# Mutating an antibody Fv against a FeoA-like protein

The target is a ferrous iron transporter FeoA-like domain-containing protein from Staphylococcaceae.

Target sequence: MVHAANAEKGLTYKITSINFENTMLAHRLSALGFTIGSKIKVRQKFFMKGPCTLEMNGQCIGIRHCDACKIMLEQADA

Starting heavy and light chains, each numbered sequentially: VH: QVQLVQSGAEVKKPGSSVKVSCKASGYTFTKYNINWVRQAPGQGLEWMGEIDPDDDVVYYNEKFKAKATITADKSTSTAYMELSSLRSEDTAVYYCARMHNGGEDDKDYWGQGTTVTVSS VL: DIQMTQSPSSLSASVGDRVTITCRASQDIEEFLNWYQQKPGKAPKLLIYYADRLESGVPSRFSGSGSGTDFTFTISSLQPEDIATYFCQQMFLTPYTFGGGTKVEIK

The two are predicted to dock like this:
């Protein structure tokens, strides 16, 4: 089971589901293009609990660990 | 021990270019982004952009995208920023930094700054 | 771009005074906010990360609080060595913008 908090840095993934209960966060991510089917990379993560940095469309956004665990991914091949 | 050491001060004429270097040591260069920050005399800090040295992807502040070119050389663990078409308003101190991104095992490191003076 | 509005731009206080500086973000940045101290001729030094976490080696008189759009930085008892300019920076969304700074002086 791959999600944004356990994905390998630098690989491209496709979002398969987003399980947020917080609708405000979901709207903000959607406005930035973080939706099912979108391709993303994890640019920075920590082995200890800590935020992740995700990249899509030339921008980077910080995601709390608990939210990153709710963004489900599958690896995207070329 | 982590260090970022920048190249020395530069005095330049308008219309010329300058390339500032930032040599990293004490950590795996490709694991962390290098940020560039400018500070004009007597003014605040401006984030110019960052590079991921692992794949050379750069995230620019749009304000500086036409002015600055950010690069890195993995073989020498050195980041560079080149400023083109220099004008007097480009006079500033330019810092490189490895910034804290919020994780408990991260730390903040800054270069000593490079003063670029553009005068006729 | 996320704008960071920092206030006041300068202040004077006596040694031992409690000093409070604020930053307001133009949009919700959760807790992705850093506070820096900068002395003349020196690079900025990180004091507080993730809104309220103290960087190692930083004296406990420094603290931060806030979430969302409104953030506060506090020096509980001002010391002579705290004369500096203080900056906030959001780390939520590139470009990672700074506040305008607050110059702190001793009366």
């Amino acid at each position: 089971m791959v999600h944004a908090a356990n994905a390998e840095k630098g690989l491209t993934y496709k979002i398969t589901s987003i399980n947020f209960e917080n609708t405000m966060l979901a709207h903000r991510l959607s406005a930035l293009g973080f939706t099912i089917g979108s391709k993303i990379k994890v640019r920075q993560k920590f082995f200890m609990k800590g935020p992740c940095t995700l990249e899509m469309n030339g921008q980077c956004i910080g995601i709390r660990h608990c939210d990153a665990c709710k963004i489900m991914l599958e690896q995207a091949d070329a | 021990q982590v260090q970022l050491v920048q190249s020395g001060a530069e005095v330049k004429k308008p219309g010329s270019s300058v390339k500032v270097s930032c040599k990293a040591s004490g950590y795996t260069f490709t694991k962390y982004n290098i940020n560039w920050v400018r500070q004009a005399p007597g003014q605040g800090l401006e984030w110019m952009g960052e590079i991921d040295p692992d794949d050379d992807v750069v995230y620019y502040n749009e304000k500086f995208k036409a002015k600055a070119t950010i690069t890195a050389d993995k073989s020498t663990s050195t980041a560079y920023m080149e400023l083109s078409s220099l004008r007097s308003e480009d006079t500033a101190v330019y810092y490189c930094a490895r910034m804290h991104n919020g994780g408990e095992d991260d730390k903040d490191y800054w270069g000593q700054g490079t003063t670029v003076t553009v005068s006729s | 771009d996320i704008q960071m509005t920092q206030s006041p731009s300068s202040l004077s206080a006596s040694v031992g005074d409690r000093v409070t500086i604020t930053c307001r973000a133009s949009q919700d940045i959760e807790e992705f906010l850093n506070w820096y101290q900068q002395k003349p001729g020196k690079a900025p030094k990180l004091l507080i990360y993730y809104a309220d976490r103290l960087e190692s080696g930083v004296p406990s008189r420094f603290s931060g609080s806030g979430s969302g759009t409104d953030f506060t930085f506090t020096i509980s008892s001002l010391q002579p060595e705290d004369i500096a300019t203080y900056f906030c920076q959001q780390m939520f969304l590139t470009p990672y913008t700074f506040g305008g700074g607050t110059k702190v002086e001793i009366k």

Every structure and binding outcome here comes from computation rather than experiment.

1. How does light p.Tyr96Phe affect the favourability of binding? Prediction: It drops sharply. In the starting design, our first parent sequence, this CDR-L3 tyrosine only grazes target Thr53 and Cys60. Yet without its hydroxyl, the mutant cannot be placed reliably on the target. Such faint contacts do not explain so large a loss.

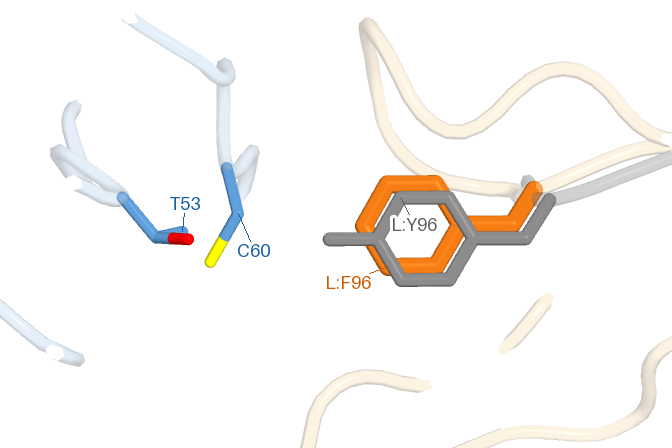
Light p.Tyr96Phe, with the old side chain in gray, the new one in orange, and target Thr53 and Cys60 in blue. Dashes in these pictures mark polar contacts in a single prediction; the description keeps to bonds found in a majority of the models.

2. Is heavy p.Tyr59Glu with light p.Phe92Leu bad news for binding? Prediction: Yes, very bad news. Heavy Tyr59 in CDR-H2 hydrogen-bonds to target Arg43 and rests against Glu55, Gly58 and Cys60. Light Phe92 in CDR-L3 lies against target Arg28 and Ile61 and pairs its backbone with Gly62. No dependable complex emerges for the mutant. Glutamate may repel target Glu55, or leucine may be a poor substitute for the flat ring.

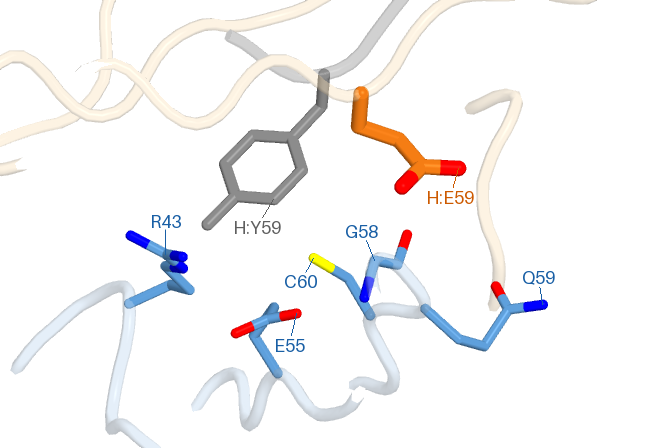
Heavy p.Tyr59Glu beside target Arg43, Glu55, Gly58 and Cys60.

3. Could heavy p.Tyr59Lys with light p.Gln27Arg and p.Tyr96Thr weaken the interaction? Prediction: Yes, probably severely. Both tyrosines described above are replaced, and light position 27, which brushes target Arg28, takes on a potentially repulsive positive charge. The mutant's binding mode is uncertain, so the cause is too, although light position 96 already looks sensitive.

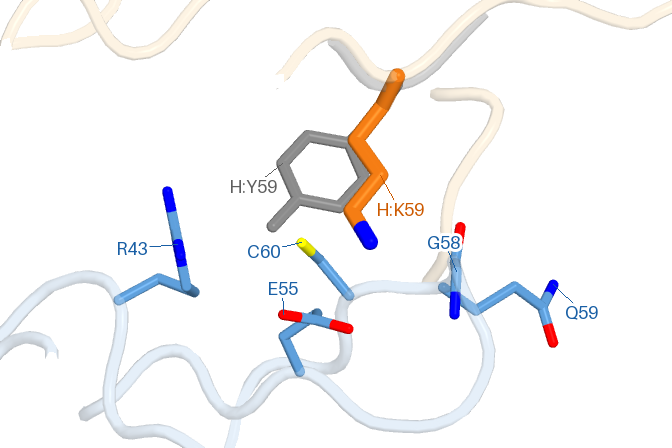
Heavy p.Tyr59Lys laid onto the parent's pose, near target Arg43, Glu55 and Cys60.

4. Is binding impaired by light p.Glu30Gln and p.Met91Arg? Prediction: Not at all; it is enhanced. Light Glu30 in CDR-L1 forms a salt bridge with target Arg64 but sits near the negative Asp67. Neutral glutamine still leans on target Arg64, plausibly without that repulsion. Light position 91 makes no lasting contact before or after, but may contribute indirectly. Elsewhere, light Phe92 gains packing against target Gly62, while heavy Asp105 and Asp106 lose theirs against target Phe46. This mutant becomes the parent sequence.

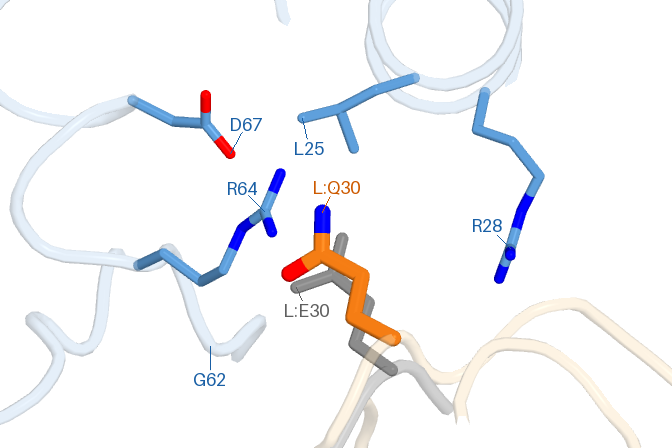
Light p.Glu30Gln with target Arg28, Arg64 and Asp67.

5. Are light p.Gln27His, p.Phe32Ser and p.Phe92Ile likely to harm binding? Prediction: Yes, greatly. In the parent sequence, light Gln27 hydrogen-bonds to target Arg28, light Phe32 covers target Pro51, Gly62 and Ile63, and light Phe92 meets target Arg28, Ile61 and Gly62. The mutant has no trustworthy bound structure. Small, polar serine and branched isoleucine probably cannot replace two rings on this largely nonpolar patch.

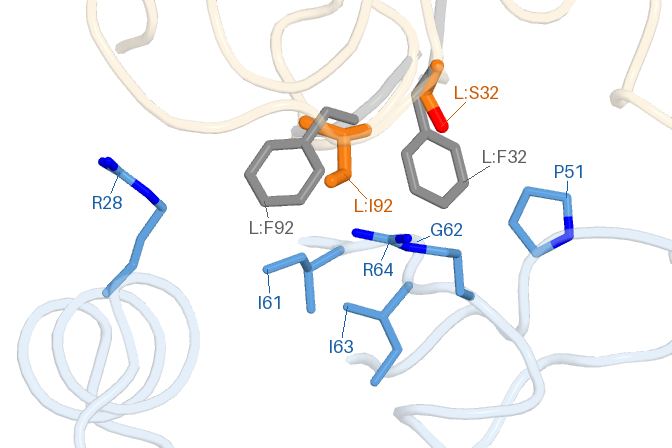
Light p.Phe92Ile and p.Phe32Ser with target Arg28, Pro51, Ile61, Gly62 and Ile63.

6. How would binding shift with heavy p.His100Arg? Prediction: It would likely weaken. This CDR-H3 histidine has no persistent contact with the target, and arginine only skims target Phe46. The contacts give no clear reason for the decline.

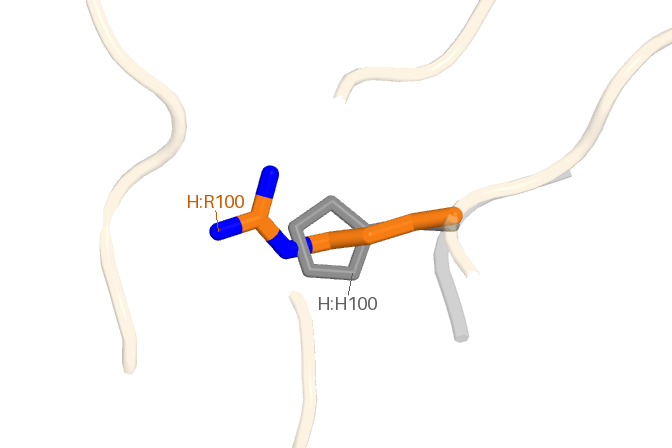
Heavy p.His100Arg, with the old binder laid onto the new pose and no target residue close enough to draw.

7. What do light p.Phe32Lys and p.Phe92Val do to the favourability of binding? Prediction: It falls steeply. The two rings flanking target Gly62 are removed again, and no convincing complex results. Lysine would bring a charge to target Pro51 and Ile63, while valine may be too short to cover target Arg28 and Ile61. Either could be responsible.

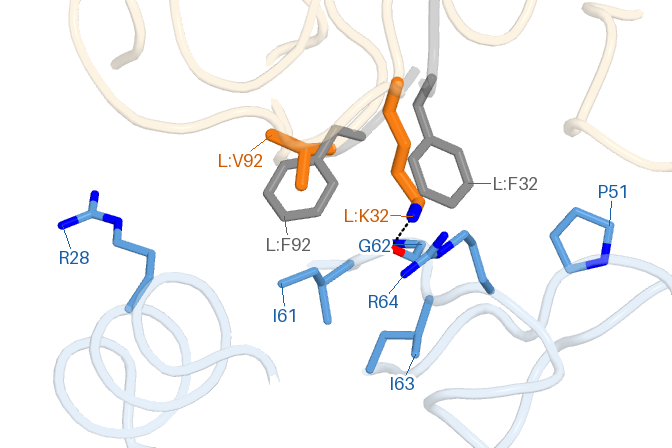
Light p.Phe32Lys and p.Phe92Val with target Arg28, Pro51, Ile61, Gly62 and Ile63.

8. Is heavy p.Gly103Pro with light p.Glu31Met bad news for binding? Prediction: Yes, it is. Unlike the glycine, heavy Pro103 nestles against target Phe47 and Met48. Heavy Asn101 and Gly102 gain hydrogen bonds to target Gln44 and Lys45, and light Phe32 reaches target Phe46. However, light Glu31 gives up its salt bridge to target Arg64, and methionine finds no stable partner. That loss, or strain from proline, may outweigh the gains.

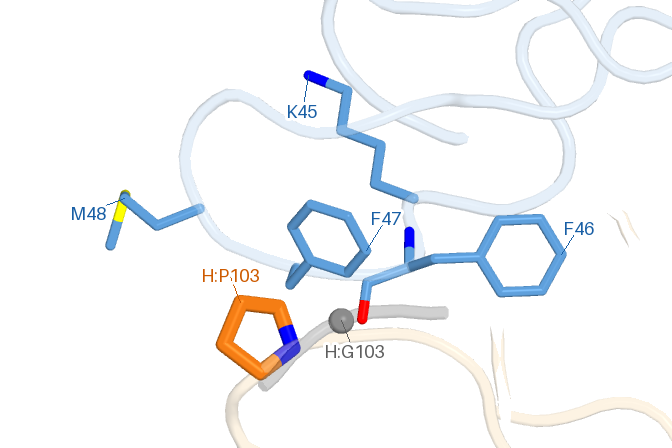
Heavy p.Gly103Pro near target Lys45, Phe46, Phe47 and Met48, with the old binder laid onto the new pose.

9. Could heavy p.Glu50Gln with light p.Asp28Asn and p.Leu93Trp weaken the interaction? Prediction: Yes, probably by a lot. Heavy Glu50 has no regular target contact, light Asp28 makes a backbone hydrogen bond to target Arg28, and light Leu93 fits against target Leu32, Gln59 and Ile61. Tryptophan may be too bulky there, but with three mutations and no reliable pose, that is a guess.

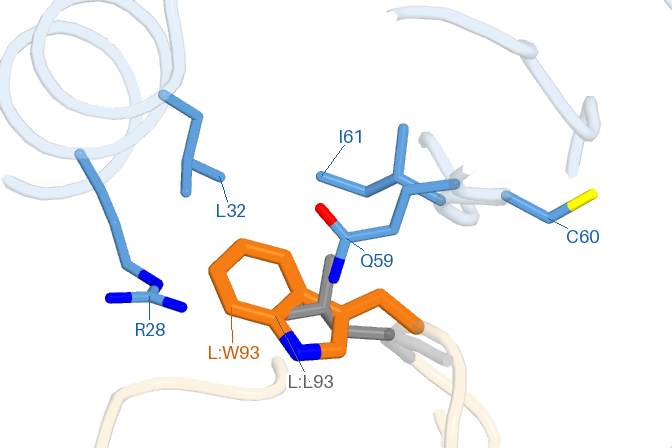
Light p.Leu93Trp beside target Leu32, Gln59 and Ile61.

10. Is binding impaired by heavy p.Tyr59Ala, p.His100Arg and p.Asp105Asn? Prediction: No, it is enhanced. Heavy Ala59 gives up the tyrosine's packing on target Glu55 and only grazes Gly58 and Cys60. Heavy Arg100 now hydrogen-bonds through its backbone to target Gln44 and also bonds to the backbone of target Phe46. Heavy position 105 has no steady contact either way. Heavy Asn33 and Val57 newly engage target Arg43, and heavy Asn101 meets target Lys9. Since the arginine alone is unfavourable, its companions may let the heavy chain settle differently. All three mutations enter the parent sequence.

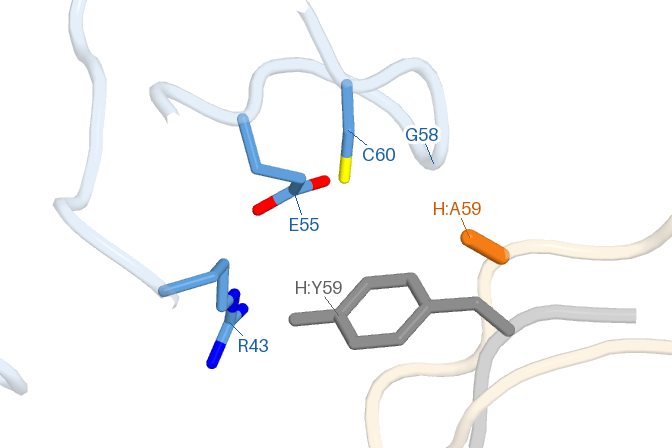
Heavy p.Tyr59Ala with target Arg43, Glu55, Gly58 and Cys60.

11. Is heavy p.Lys31Phe with light p.Phe92Trp likely to harm binding? Prediction: Yes, it is likely harmful. Heavy position 31 in CDR-H1 goes from brushing target Lys9 to making a backbone hydrogen bond with it. Light Trp92 keeps the contacts with target Ile61 and Gly62, adding packing against Arg28 and another hydrogen bond to Gly62. These gains do not explain the decline, and neither mutation can be singled out.

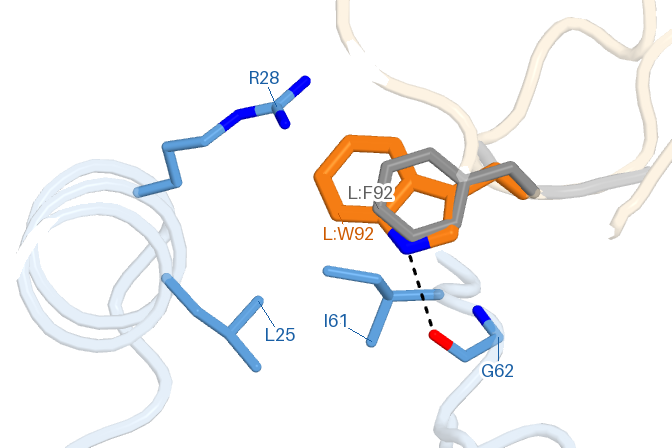
Light p.Phe92Trp with target Leu25, Arg28, Ile61 and Gly62.

12. How would binding shift with heavy p.Asp52Asn and p.Asp55Ser plus light p.Gln30Glu? Prediction: It would likely weaken drastically. In CDR-H2, heavy Asp52 forms salt bridges with target Lys9 and Arg43, and heavy Asp55 with target Lys41 and Arg43. Neutralising both probably removes an electrostatic anchor, while light Glu30 may again repel target Asp67. The mutant's placement is too uncertain to confirm either idea.

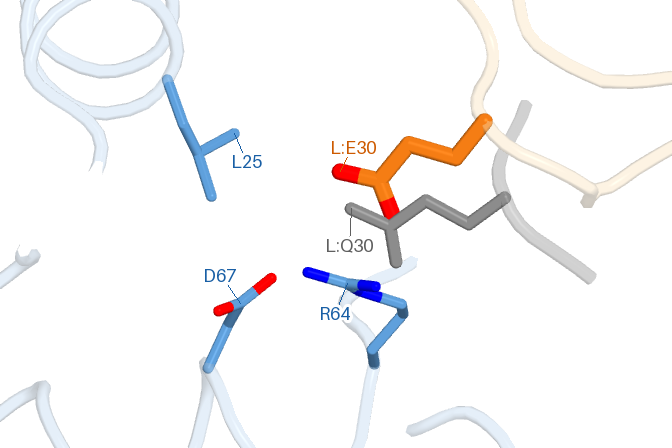
Light p.Gln30Glu near target Leu25, Arg64 and Asp67.

13. How does heavy p.Asp108Glu affect the favourability of binding? Prediction: It goes up. This CDR-H3 side chain keeps its charge and grows by one methylene, with no sustained target contact in either form. Light Thr94 loses a backbone hydrogen bond to target Gln59. The contacts do not explain the gain, which might reflect loop shape. The mutation joins the parent sequence.

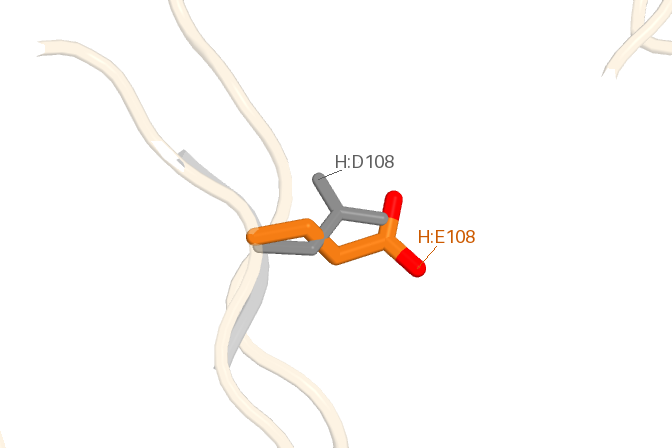
Heavy p.Asp108Glu, with no target residue near enough to show.

14. Is heavy p.Arg100Tyr with light p.Glu31Gln and p.Tyr50Glu bad news for binding? Prediction: Yes, very bad news. Heavy Tyr100 loses the bond to the backbone of target Phe46 and merely skims Gln44. Light Gln31 touches target Arg64 without a salt bridge, and light Glu50 in CDR-L2 keeps target Pro51 but loses Phe47. Although light Phe32 gains target Arg64, heavy Asn33 and Gly102 lose their bonds to the target backbone, and heavy Asp52 its packing against target Arg43. The damage is probably cumulative.

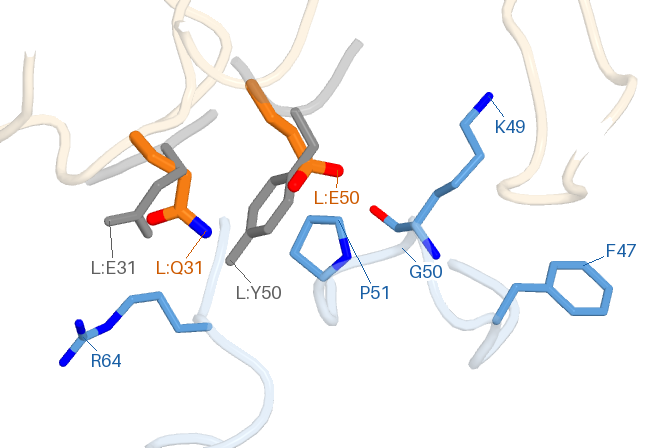
Light p.Tyr50Glu and p.Glu31Gln with target Phe47, Pro51 and Arg64.

15. Could light p.Gln30Glu and p.Glu31Asp weaken the interaction? Prediction: Yes, they likely do. Light Glu30 still rests on target Arg64 but lacks glutamine's hydrogen bond to it and puts a negative charge near target Asp67. Light Asp31 loses the salt bridge to the same arginine, presumably because it is too short. Both the placement and the reach of a charge seem to matter.

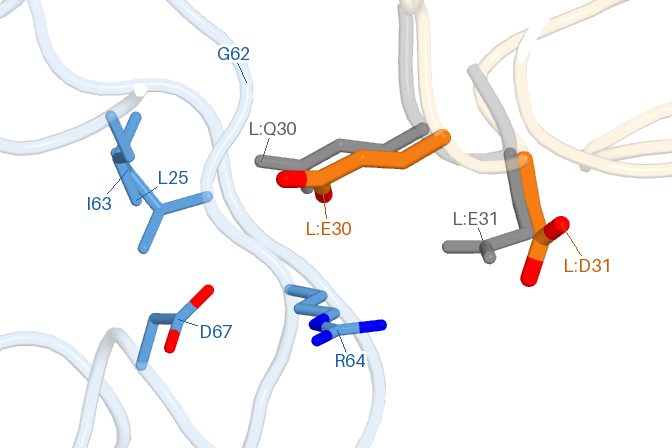
Light p.Gln30Glu and p.Glu31Asp with target Arg64 and Asp67.

16. Is binding impaired by light p.Gln30Arg and p.Arg53Glu? Prediction: Yes, it is impaired. Light Arg30 stays against target Arg64, but trades a hydrogen bond for a close approach of two positive charges. Light position 53 in CDR-L2 touches target Phe47 with either side chain. Repulsion is the more visible explanation, though the CDR-L2 charge reversal may contribute.

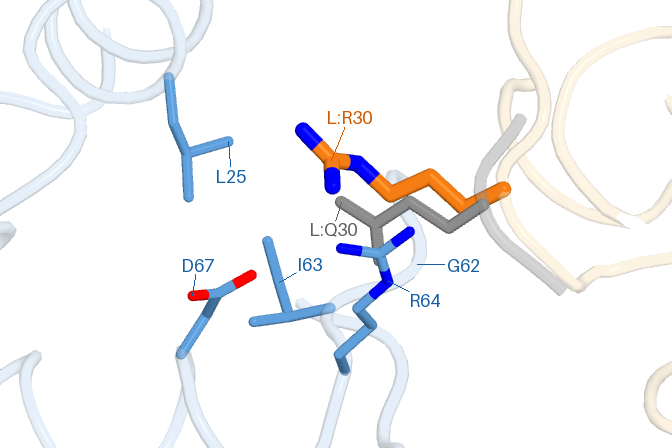
Light p.Gln30Arg beside target Leu25, Arg64 and Asp67.

17. Is light p.Phe32Pro likely to harm binding? Prediction: Yes, severely. The ring spans target Phe46, Pro51, Gly62 and Ile63, whereas proline reaches only Pro51. Light Gln30 loses its hydrogen bond to target Arg64, and heavy Asn33 its bond to target Arg43. Heavy Gly102 switches its backbone pairing from target Lys45 to Phe47, and heavy Arg100 and Glu104 gain packing against target Phe46 and Phe47. These shifts apparently cannot make up for the missing ring.

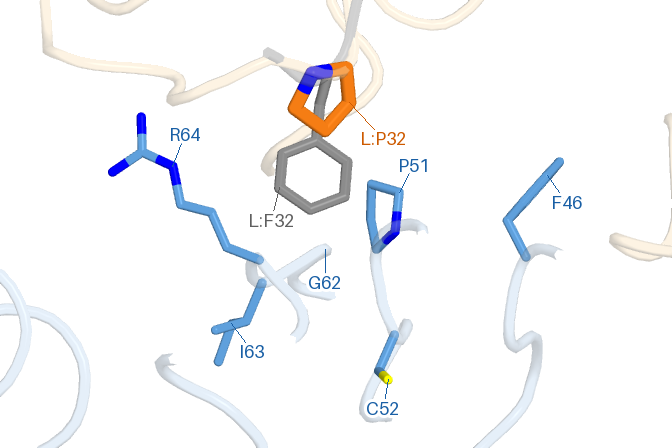
Light p.Phe32Pro with target Phe46, Pro51, Gly62 and Ile63.

The best design is mutant 13, which has a confidently modelled interface and is predicted to bind far better than the start. It carries heavy p.Tyr59Ala, p.His100Arg, p.Asp105Asn and p.Asp108Glu, with light p.Glu30Gln and p.Met91Arg.

Final sequence: VH: QVQLVQSGAEVKKPGSSVKVSCKASGYTFTKYNINWVRQAPGQGLEWMGEIDPDDDVVAYNEKFKAKATITADKSTSTAYMELSSLRSEDTAVYYCARMRNGGENDKEYWGQGTTVTVSS VL: DIQMTQSPSSLSASVGDRVTITCRASQDIQEFLNWYQQKPGKAPKLLIYYADRLESGVPSRFSGSGSGTDFTFTISSLQPEDIATYFCQQRFLTPYTFGGGTKVEIK

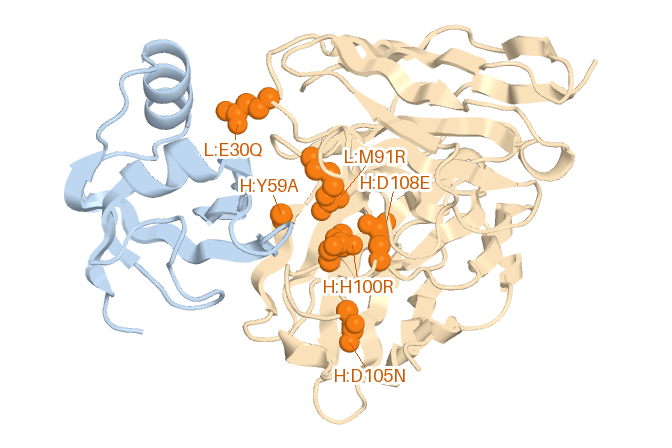
The final complex, with the target in pale blue, the binder in pale orange, and side chains that differ from the start as orange spheres.

For this target, the predictions favour phenylalanines at light positions 32 and 92, around target Gly62. Light Leu93 covers target Leu32 and Ile61, light Thr94 pairs with the backbone of target Cys60, and light Tyr49, Tyr50 and Arg53 gather around target Phe47. The target's basic residues appear to want well-placed acids: heavy Asp52 and Asp55 for target Lys9, Lys41 and Arg43, and the longer light Glu31 for target Arg64. Light position 30, near both target Arg64 and Asp67, fares best with neutral glutamine.

Heavy Arg100, bonded to the backbone of target Phe46, is favoured alongside heavy Ala59 and Asn105 but not alone. Heavy Glu108 and light Tyr96 are preferred despite little or no direct contact. The predictions argue against replacing light Phe32 or Tyr96 and, on the less direct evidence of combined mutations, against changing light Phe92, enlarging light Leu93, charging light position 30 or removing the salt-bridging acids.